Designing a nanobody against a four helix bundle protein

The target is a four helix bundle protein from Katanobacteria, possibly a single domain of it: MLSRQDQLVERLTKFALDCANLLKSLSLTEQNKIYGKQLVRSSSSIGANYVEATVASSKKEFANCVNIARREAKESLYWLNLLRKVSNSTDFIDLVDESEQILRILSAMVKTSKLE

The starting nanobody, numbered sequentially rather than by an antibody scheme, is: QVQLQESGGGSVQAGGSLTLSCAASGYTLSDHVIGWFRQAPGKENEGVAAIIVPVGYTTYADSVKGRFTISRDNAKDTVYLRMNSLKPEDTAIYYCASFSIRSRDLDEFEYWGQGTQVTVSS

Predicted starting complex, target first:
Amino acid sequence: MLSRQDQLVERLTKFALDCANLLKSLSLTEQNKIYGKQLVRSSSSIGANYVEATVASSKKEFANCVNIARREAKESLYWLNLLRKVSNSTDFIDLVDESEQILRILSAMVKTSKLE
Amino acid sequence: QVQLQESGGGSVQAGGSLTLSCAASGYTLSDHVIGWFRQAPGKENEGVAAIIVPVGYTTYADSVKGRFTISRDNAKDTVYLRMNSLKPEDTAIYYCASFSIRSRDLDEFEYWGQGTQVTVSS
């Protein structure tokens, strides 16, 4: 079975892909295009930065990489909420919830990585 | 009404092992971060180990890495600290503490146990 690190990478990957797939169902308004492009970048950056954290050589490097991922999760939450409002769609509810969970988990990782 | 209870403390010779338990009542730990802290005589409280229960992520202070293992029993709301290769410097009161990942302030552990004494004689 996958390690716990690999399981989180898979979860972050699924989140980014789910964001991209939901955007395919939206009308191609200027707002959806602009906000959607931002969401694609930020949601995929979460996993990318966490992957960098998994090969960190120190607790400080690990914490820095996870903190970047945390900020990308917070940004993704912002874009998801904008897209939900401008599209007036309930299809975003699950992704908003998952973005919040990811944000809280990464925040806890940053906090606990500073244990000394 | 979350309450944490430590158990498993005691006296042991240097090189020995002990396992501490932290049991929660009134809440499940599934959305919690659990930390073990210790306070030696005349010293400040220091973090020893932590687990982020929902994802199983664990971390350790450098002073105990490789000797201590934090784990959770999925069937119980209990977190363990297995302490191997104990040294006299590990002598302290050990506390478990927790906070929910849903908490407004993730900078603070919200709930603390009463502490359990660990004494390692040379």

All structures and binding outcomes here are computed predictions, not measurements.

Should I prioritize changing the binder's valine 55 to isoleucine? Prediction: No particular reason; binding is about unchanged. Both side chains rest against target Ile105 from CDR2, and the extra carbon finds no new partner. The starting design remains the running best.

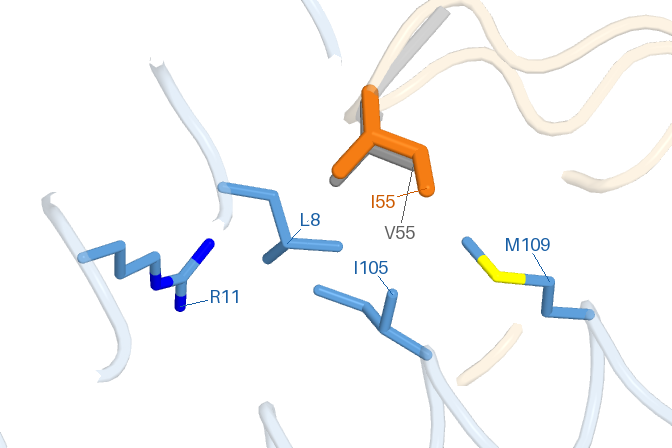
Valine 55 to isoleucine near target Leu8, Arg11, Ile105 and Met109, with the old side chain gray, the new one orange and target residues blue. In every panel, a dashed line is a polar contact in that particular model; the description keeps to bonds found in a majority of the models.

Can I order alanine 50 to glutamine without worrying about losing binding? Prediction: No, binding likely drops sharply. Ala50 in CDR2 sits against target Thr112, whereas the glutamine variant has no reliable docked structure. The spot probably lacks room for a longer, polar side chain, and alanine stays.

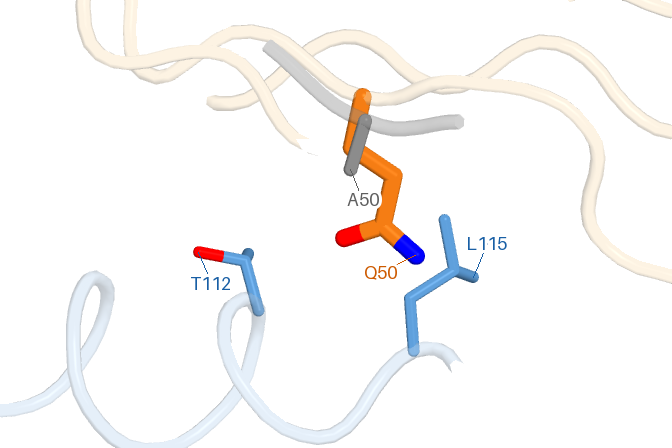
Alanine 50 to glutamine, with target Thr112 and Leu115.

Does aspartate 107 to tyrosine disrupt the binder's association with the target? Prediction: No, association is essentially unaffected. Either residue at this CDR3 position makes a backbone hydrogen bond with target Lys111, which may explain why the side chain matters little. Aspartate is retained.

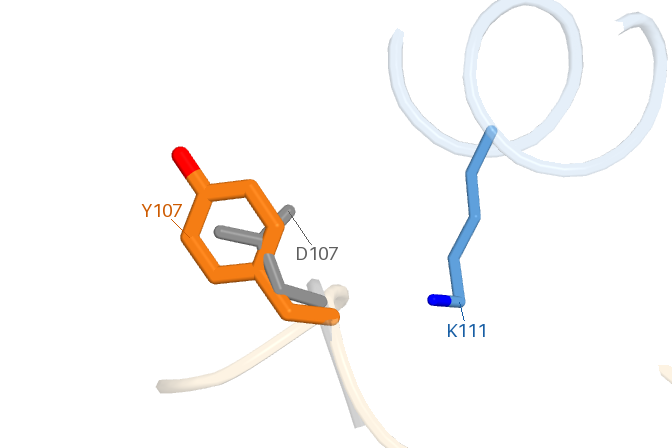
Aspartate 107 to tyrosine, with target Lys111.

What does isoleucine 101 to arginine do to the strength of the complex? Prediction: Weakens it greatly. Ile101 in CDR3 forms a backbone hydrogen bond with target Arg104; with arginine, no dependable binding mode emerges. A positive charge beside Arg104 may be repelled. The replacement is dropped.

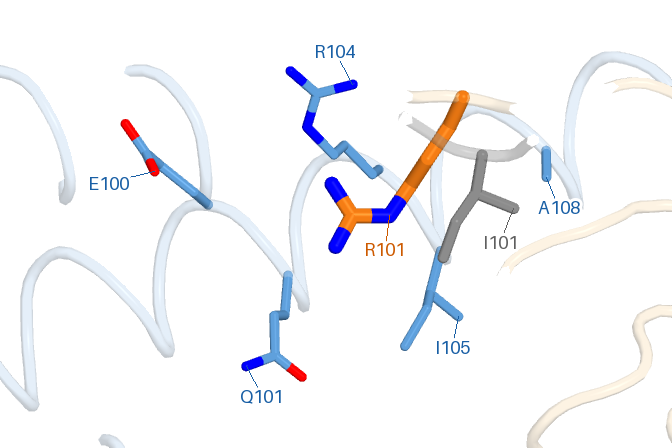
Isoleucine 101 to arginine, laid onto the earlier design's pose, with target Glu100, Gln101, Arg104, Ile105 and Ala108.

Should I prioritize isoleucine 52 to tryptophan? Prediction: No, deprioritize it; binding falls steeply. Ile52 in CDR2 nestles against target Ala108 and Met109, while the variant cannot be placed with confidence. A double ring is probably too bulky so close to the helix, and isoleucine stays.

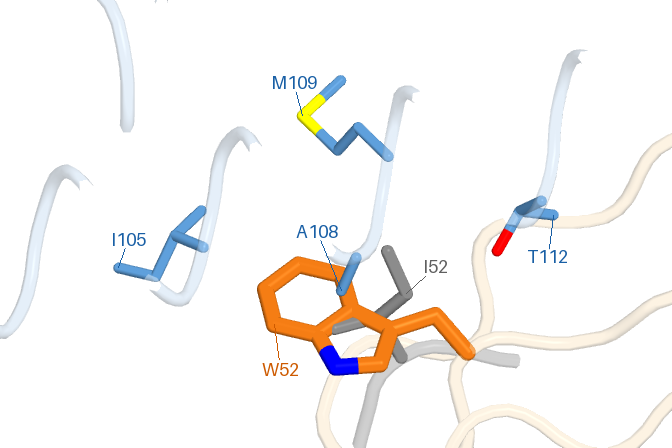
Isoleucine 52 to tryptophan, with target Ile105, Ala108, Met109 and Thr112.

Can I order arginine 102 to lysine and expect to keep binding? Prediction: Yes, binding should hold steady. Arg102 in CDR3 only grazes target Arg104. Lysine gains a backbone hydrogen bond there but keeps a positive charge near another, perhaps limiting the benefit. The running best is unchanged.

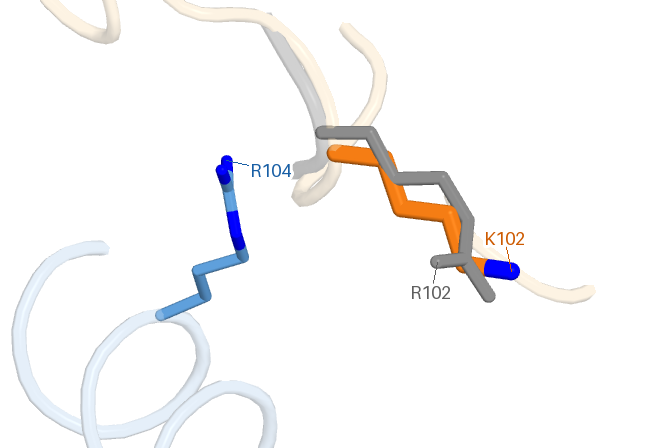
Arginine 102 to lysine, with target Arg104.

Does phenylalanine 109 to tryptophan disrupt association? Prediction: No, association is promoted. Both rings lie against target Lys111 from CDR3. The broader, more electron-rich tryptophan plausibly covers the lysine's carbon chain better and suits its positive charge. This variant becomes the running best.

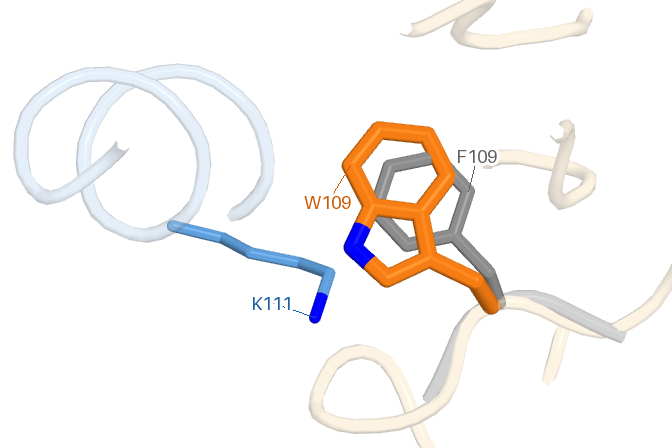
Phenylalanine 109 to tryptophan, with target Lys111.

What do tyrosine 57 to methionine and serine 103 to proline together do to the complex? Prediction: They weaken it. In CDR2, Met57 keeps tyrosine's contact with target Met109 and trades Phe62 for Arg4, Gln5 and Leu8. In CDR3, Pro103 presses on target Arg104, which serine only brushed. Binder Glu108 gains a backbone hydrogen bond with target Lys111, but binder Ile101 loses its bond with Arg104. Neither replacement can be blamed individually, and neither is kept.

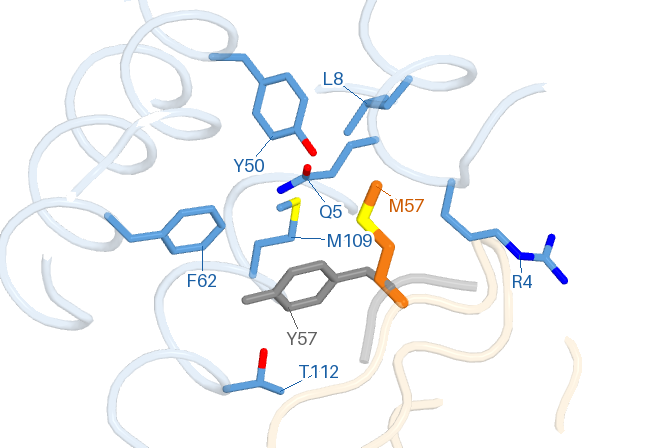
Tyrosine 57 to methionine, with target Arg4, Gln5, Leu8, Tyr50, Phe62, Met109 and Thr112.

Should I prioritize glycine 56 to aspartate? Prediction: No particular reason; binding is much the same. In the running best, this CDR2 glycine hardly meets target Arg4, whereas aspartate lies against it and forms a salt bridge. Binder Ile52 and Phe99 gain contacts with target Thr112 and Ala108, respectively. However, binder Arg72 comes near Arg4, and repulsion may offset the gains. Glycine stays.

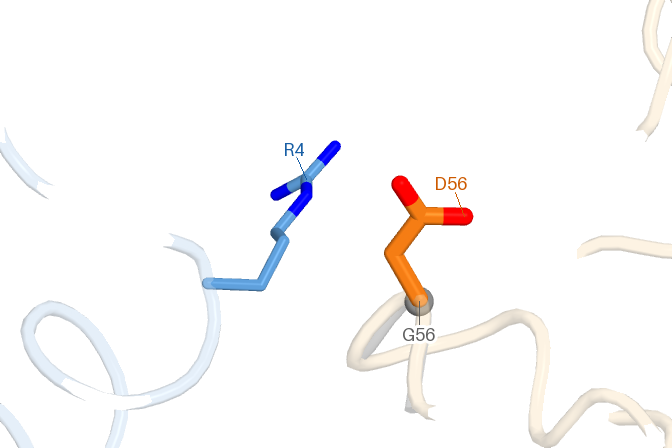
Glycine 56 to aspartate, with target Arg4.

Can I order alanine 50 to histidine without risking binding? Prediction: No, binding likely drops a great deal. Alanine's fit against target Thr112 gives way to an uncertain arrangement of the two proteins. As with glutamine, crowding is a reasonable inference, and alanine is retained.

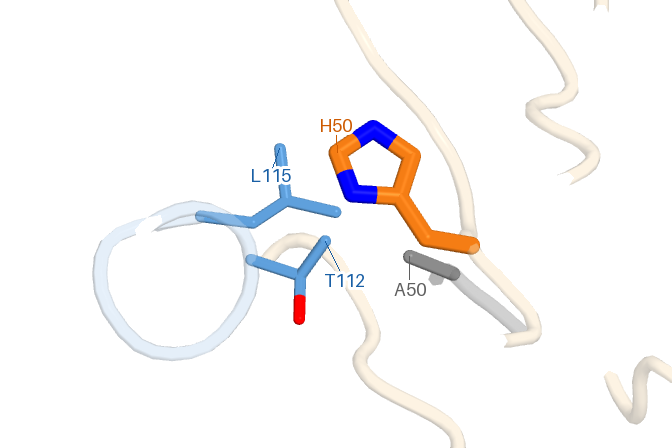
Alanine 50 to histidine, with target Thr112 and Leu115.

Does combining isoleucine 52 to phenylalanine with isoleucine 101 to arginine disrupt association? Prediction: Yes, severely. In the running best, Ile52 touches target Ala108 and Met109, while Ile101 bonds with target Arg104 and leans on Ile105. The variant has no trustworthy docked structure. Arginine alone was already very damaging, so phenylalanine's share is unknown. Both replacements are discarded.

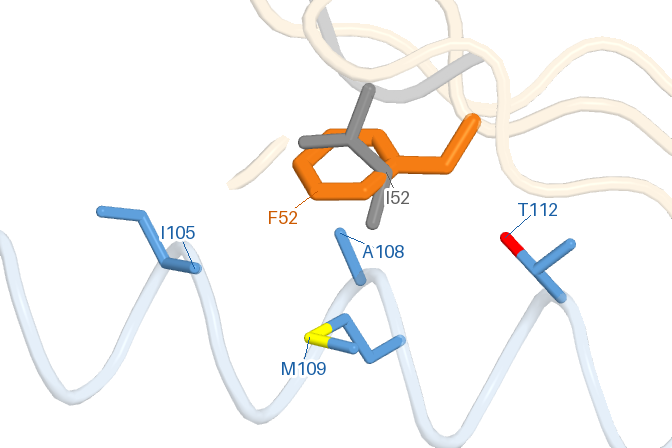
Isoleucine 52 to phenylalanine, with target Ile105, Ala108, Met109 and Thr112.

What does valine 55 to phenylalanine do to the strength of the complex? Prediction: Weakens it. Phe55 keeps target Ile105, reaches Leu8 and adds a backbone hydrogen bond with Arg4. Meanwhile, a backbone hydrogen bond with target Lys111 passes from binder Asp107 to Glu108, and binder Arg102 nears the like-charged target Arg104. The ring may shift the whole binder unfavorably, and valine stays.

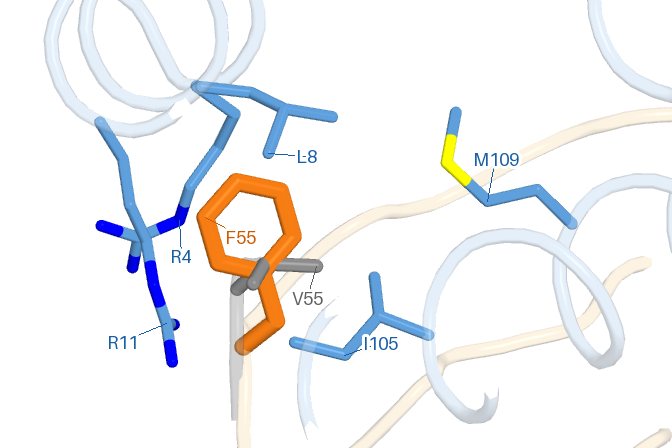
Valine 55 to phenylalanine, with target Arg4, Leu8, Arg11, Ile105 and Met109.

Should I prioritize arginine 102 to glutamine together with leucine 106 to isoleucine? Prediction: Yes, prioritize the pair; binding rises greatly. Where arginine scarcely reached target Gln101 and Arg104, Gln102 hydrogen bonds with both and adds a backbone bond with Arg104. Ile106, also in CDR3, keeps leucine's backbone bond with target Lys111 and now fits against Ser107 and Lys111. Binder Phe99 also gains contact with target Ala108. Less charge repulsion and closer packing could both help, though their contributions cannot be separated. Both replacements join the running best.

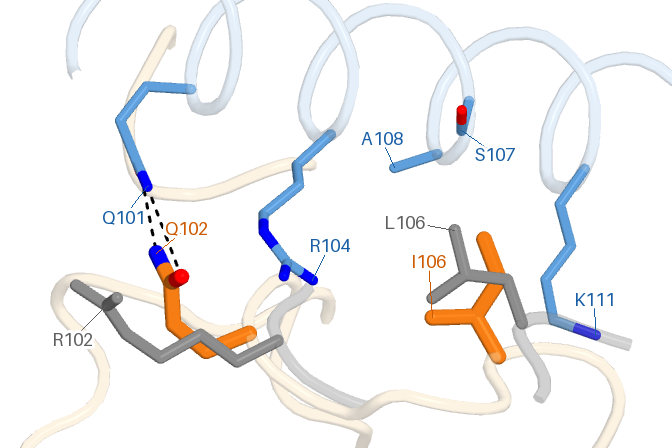
Arginine 102 to glutamine and leucine 106 to isoleucine, with target Gln101, Arg104, Ser107, Ala108 and Lys111.

Can I order tyrosine 57 to isoleucine without worrying about losing binding? Prediction: Yes, binding should improve. Isoleucine gives up target Phe62, keeps Met109 and picks up Arg4 and Leu8. Its compact, branched shape may suit this largely hydrophobic patch. Methionine reached similar partners, but its pairing with Pro103 prevents a fair comparison. This variant becomes the running best.

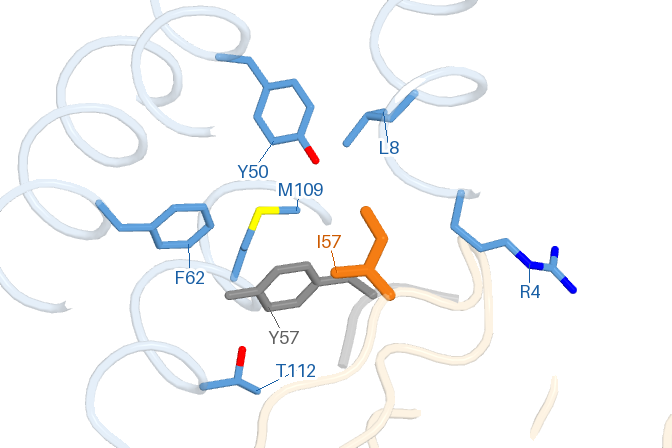
Tyrosine 57 to isoleucine, with target Arg4, Leu8, Tyr50, Phe62, Met109 and Thr112.

Does threonine 59 to proline disrupt association? Prediction: Yes, association is disrupted. At this CDR2 position, proline sits against target Thr112 and Leu115, which threonine only skims in the running best. Binder Ala61 and Trp109 gain contacts with target Glu116 and Thr112, respectively. But binder Phe37 loses target Leu115, binder Ile57 loses target Leu8, and the backbone hydrogen bond between binder Gly47 and target Glu116 disappears. Proline's rigid ring may distort the strand, and threonine stays.

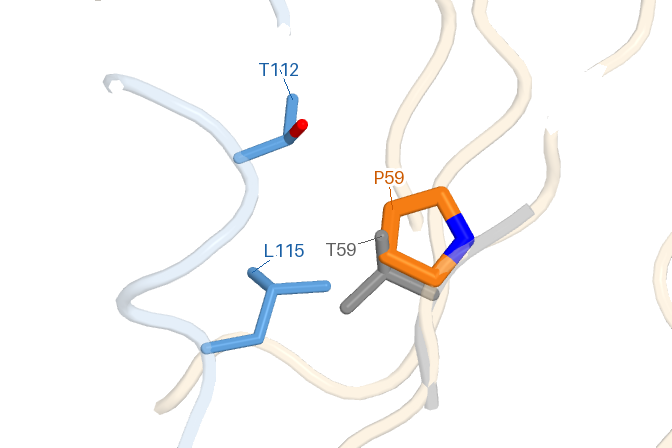
Threonine 59 to proline, with target Thr112 and Leu115.

What does valine 55 to lysine do to the strength of the complex? Prediction: Weakens it drastically. Valine rests on target Ile105, but the lysine variant finds no convincing way to dock. A long, charged side chain probably suits this hydrophobic spot poorly, especially with target Arg11 nearby. The replacement is dropped.

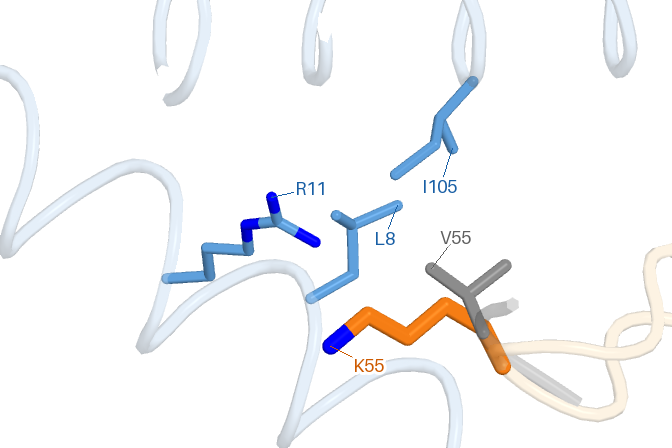
Valine 55 to lysine, with target Leu8, Arg11 and Ile105.

Should I prioritize phenylalanine 99 to leucine? Prediction: No particular reason; binding is about unchanged. In CDR3, leucine keeps phenylalanine's contact with target Lys111 and loses the one with Ala108, which apparently contributes little. Phenylalanine is retained.

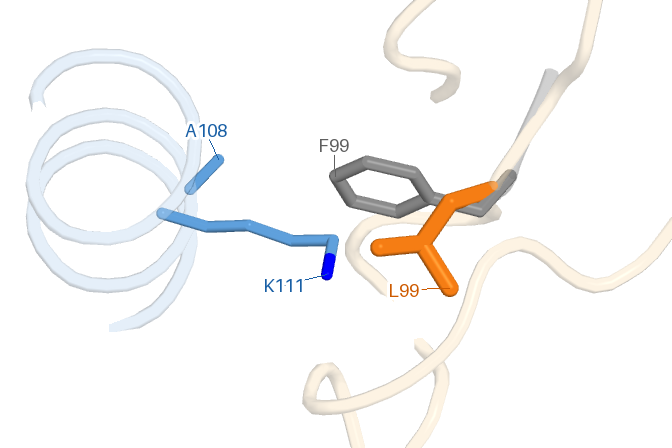
Phenylalanine 99 to leucine, with target Ala108 and Lys111.

The best design overall carries tyrosine 57 to isoleucine, arginine 102 to glutamine, leucine 106 to isoleucine and phenylalanine 109 to tryptophan. It is predicted to bind far better than the start, with a confidently modelled interface: QVQLQESGGGSVQAGGSLTLSCAASGYTLSDHVIGWFRQAPGKENEGVAAIIVPVGITTYADSVKGRFTISRDNAKDTVYLRMNSLKPEDTAIYYCASFSIQSRDIDEWEYWGQGTQVTVSS

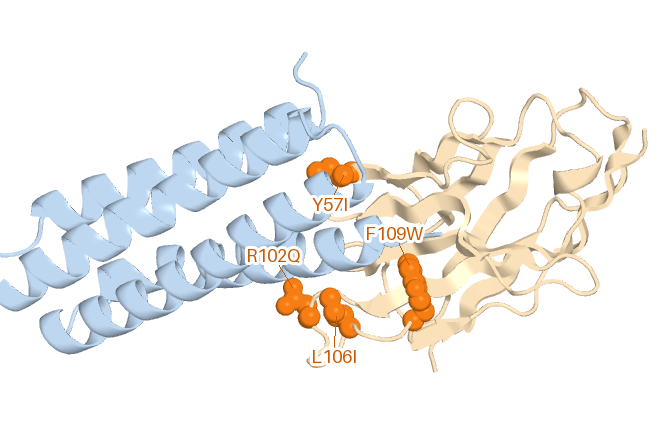
The whole final complex, with the target pale blue, the binder pale orange and side chains that differ from the start as orange spheres.

Against this target, the predictions favor compact hydrophobic side chains in CDR2: Ala50 against target Thr112, Ile52 against Ala108 and Met109, valine or isoleucine at 55 against Ile105, and Ile57 against Arg4, Leu8 and Met109.

In CDR3, they favor keeping Ile101 beside target Arg104 and pairing neutral, hydrogen-bonding Gln102 with branched Ile106. Target Lys111 is best met by tryptophan at 109, phenylalanine or leucine at 99, and backbone hydrogen bonds with binder residues 106 and 107. The modelled framework contacts also look worth preserving: Phe37 with target Leu115, Gly47 with Glu116, and Tyr60 and Asp62 with Lys59.

The predictions disfavor larger polar residues at binder position 50, tryptophan at 52, phenylalanine at 55, proline at 59, and positive charge at 55 or 101. They favor judging the whole interface, since a new local contact can come with losses elsewhere.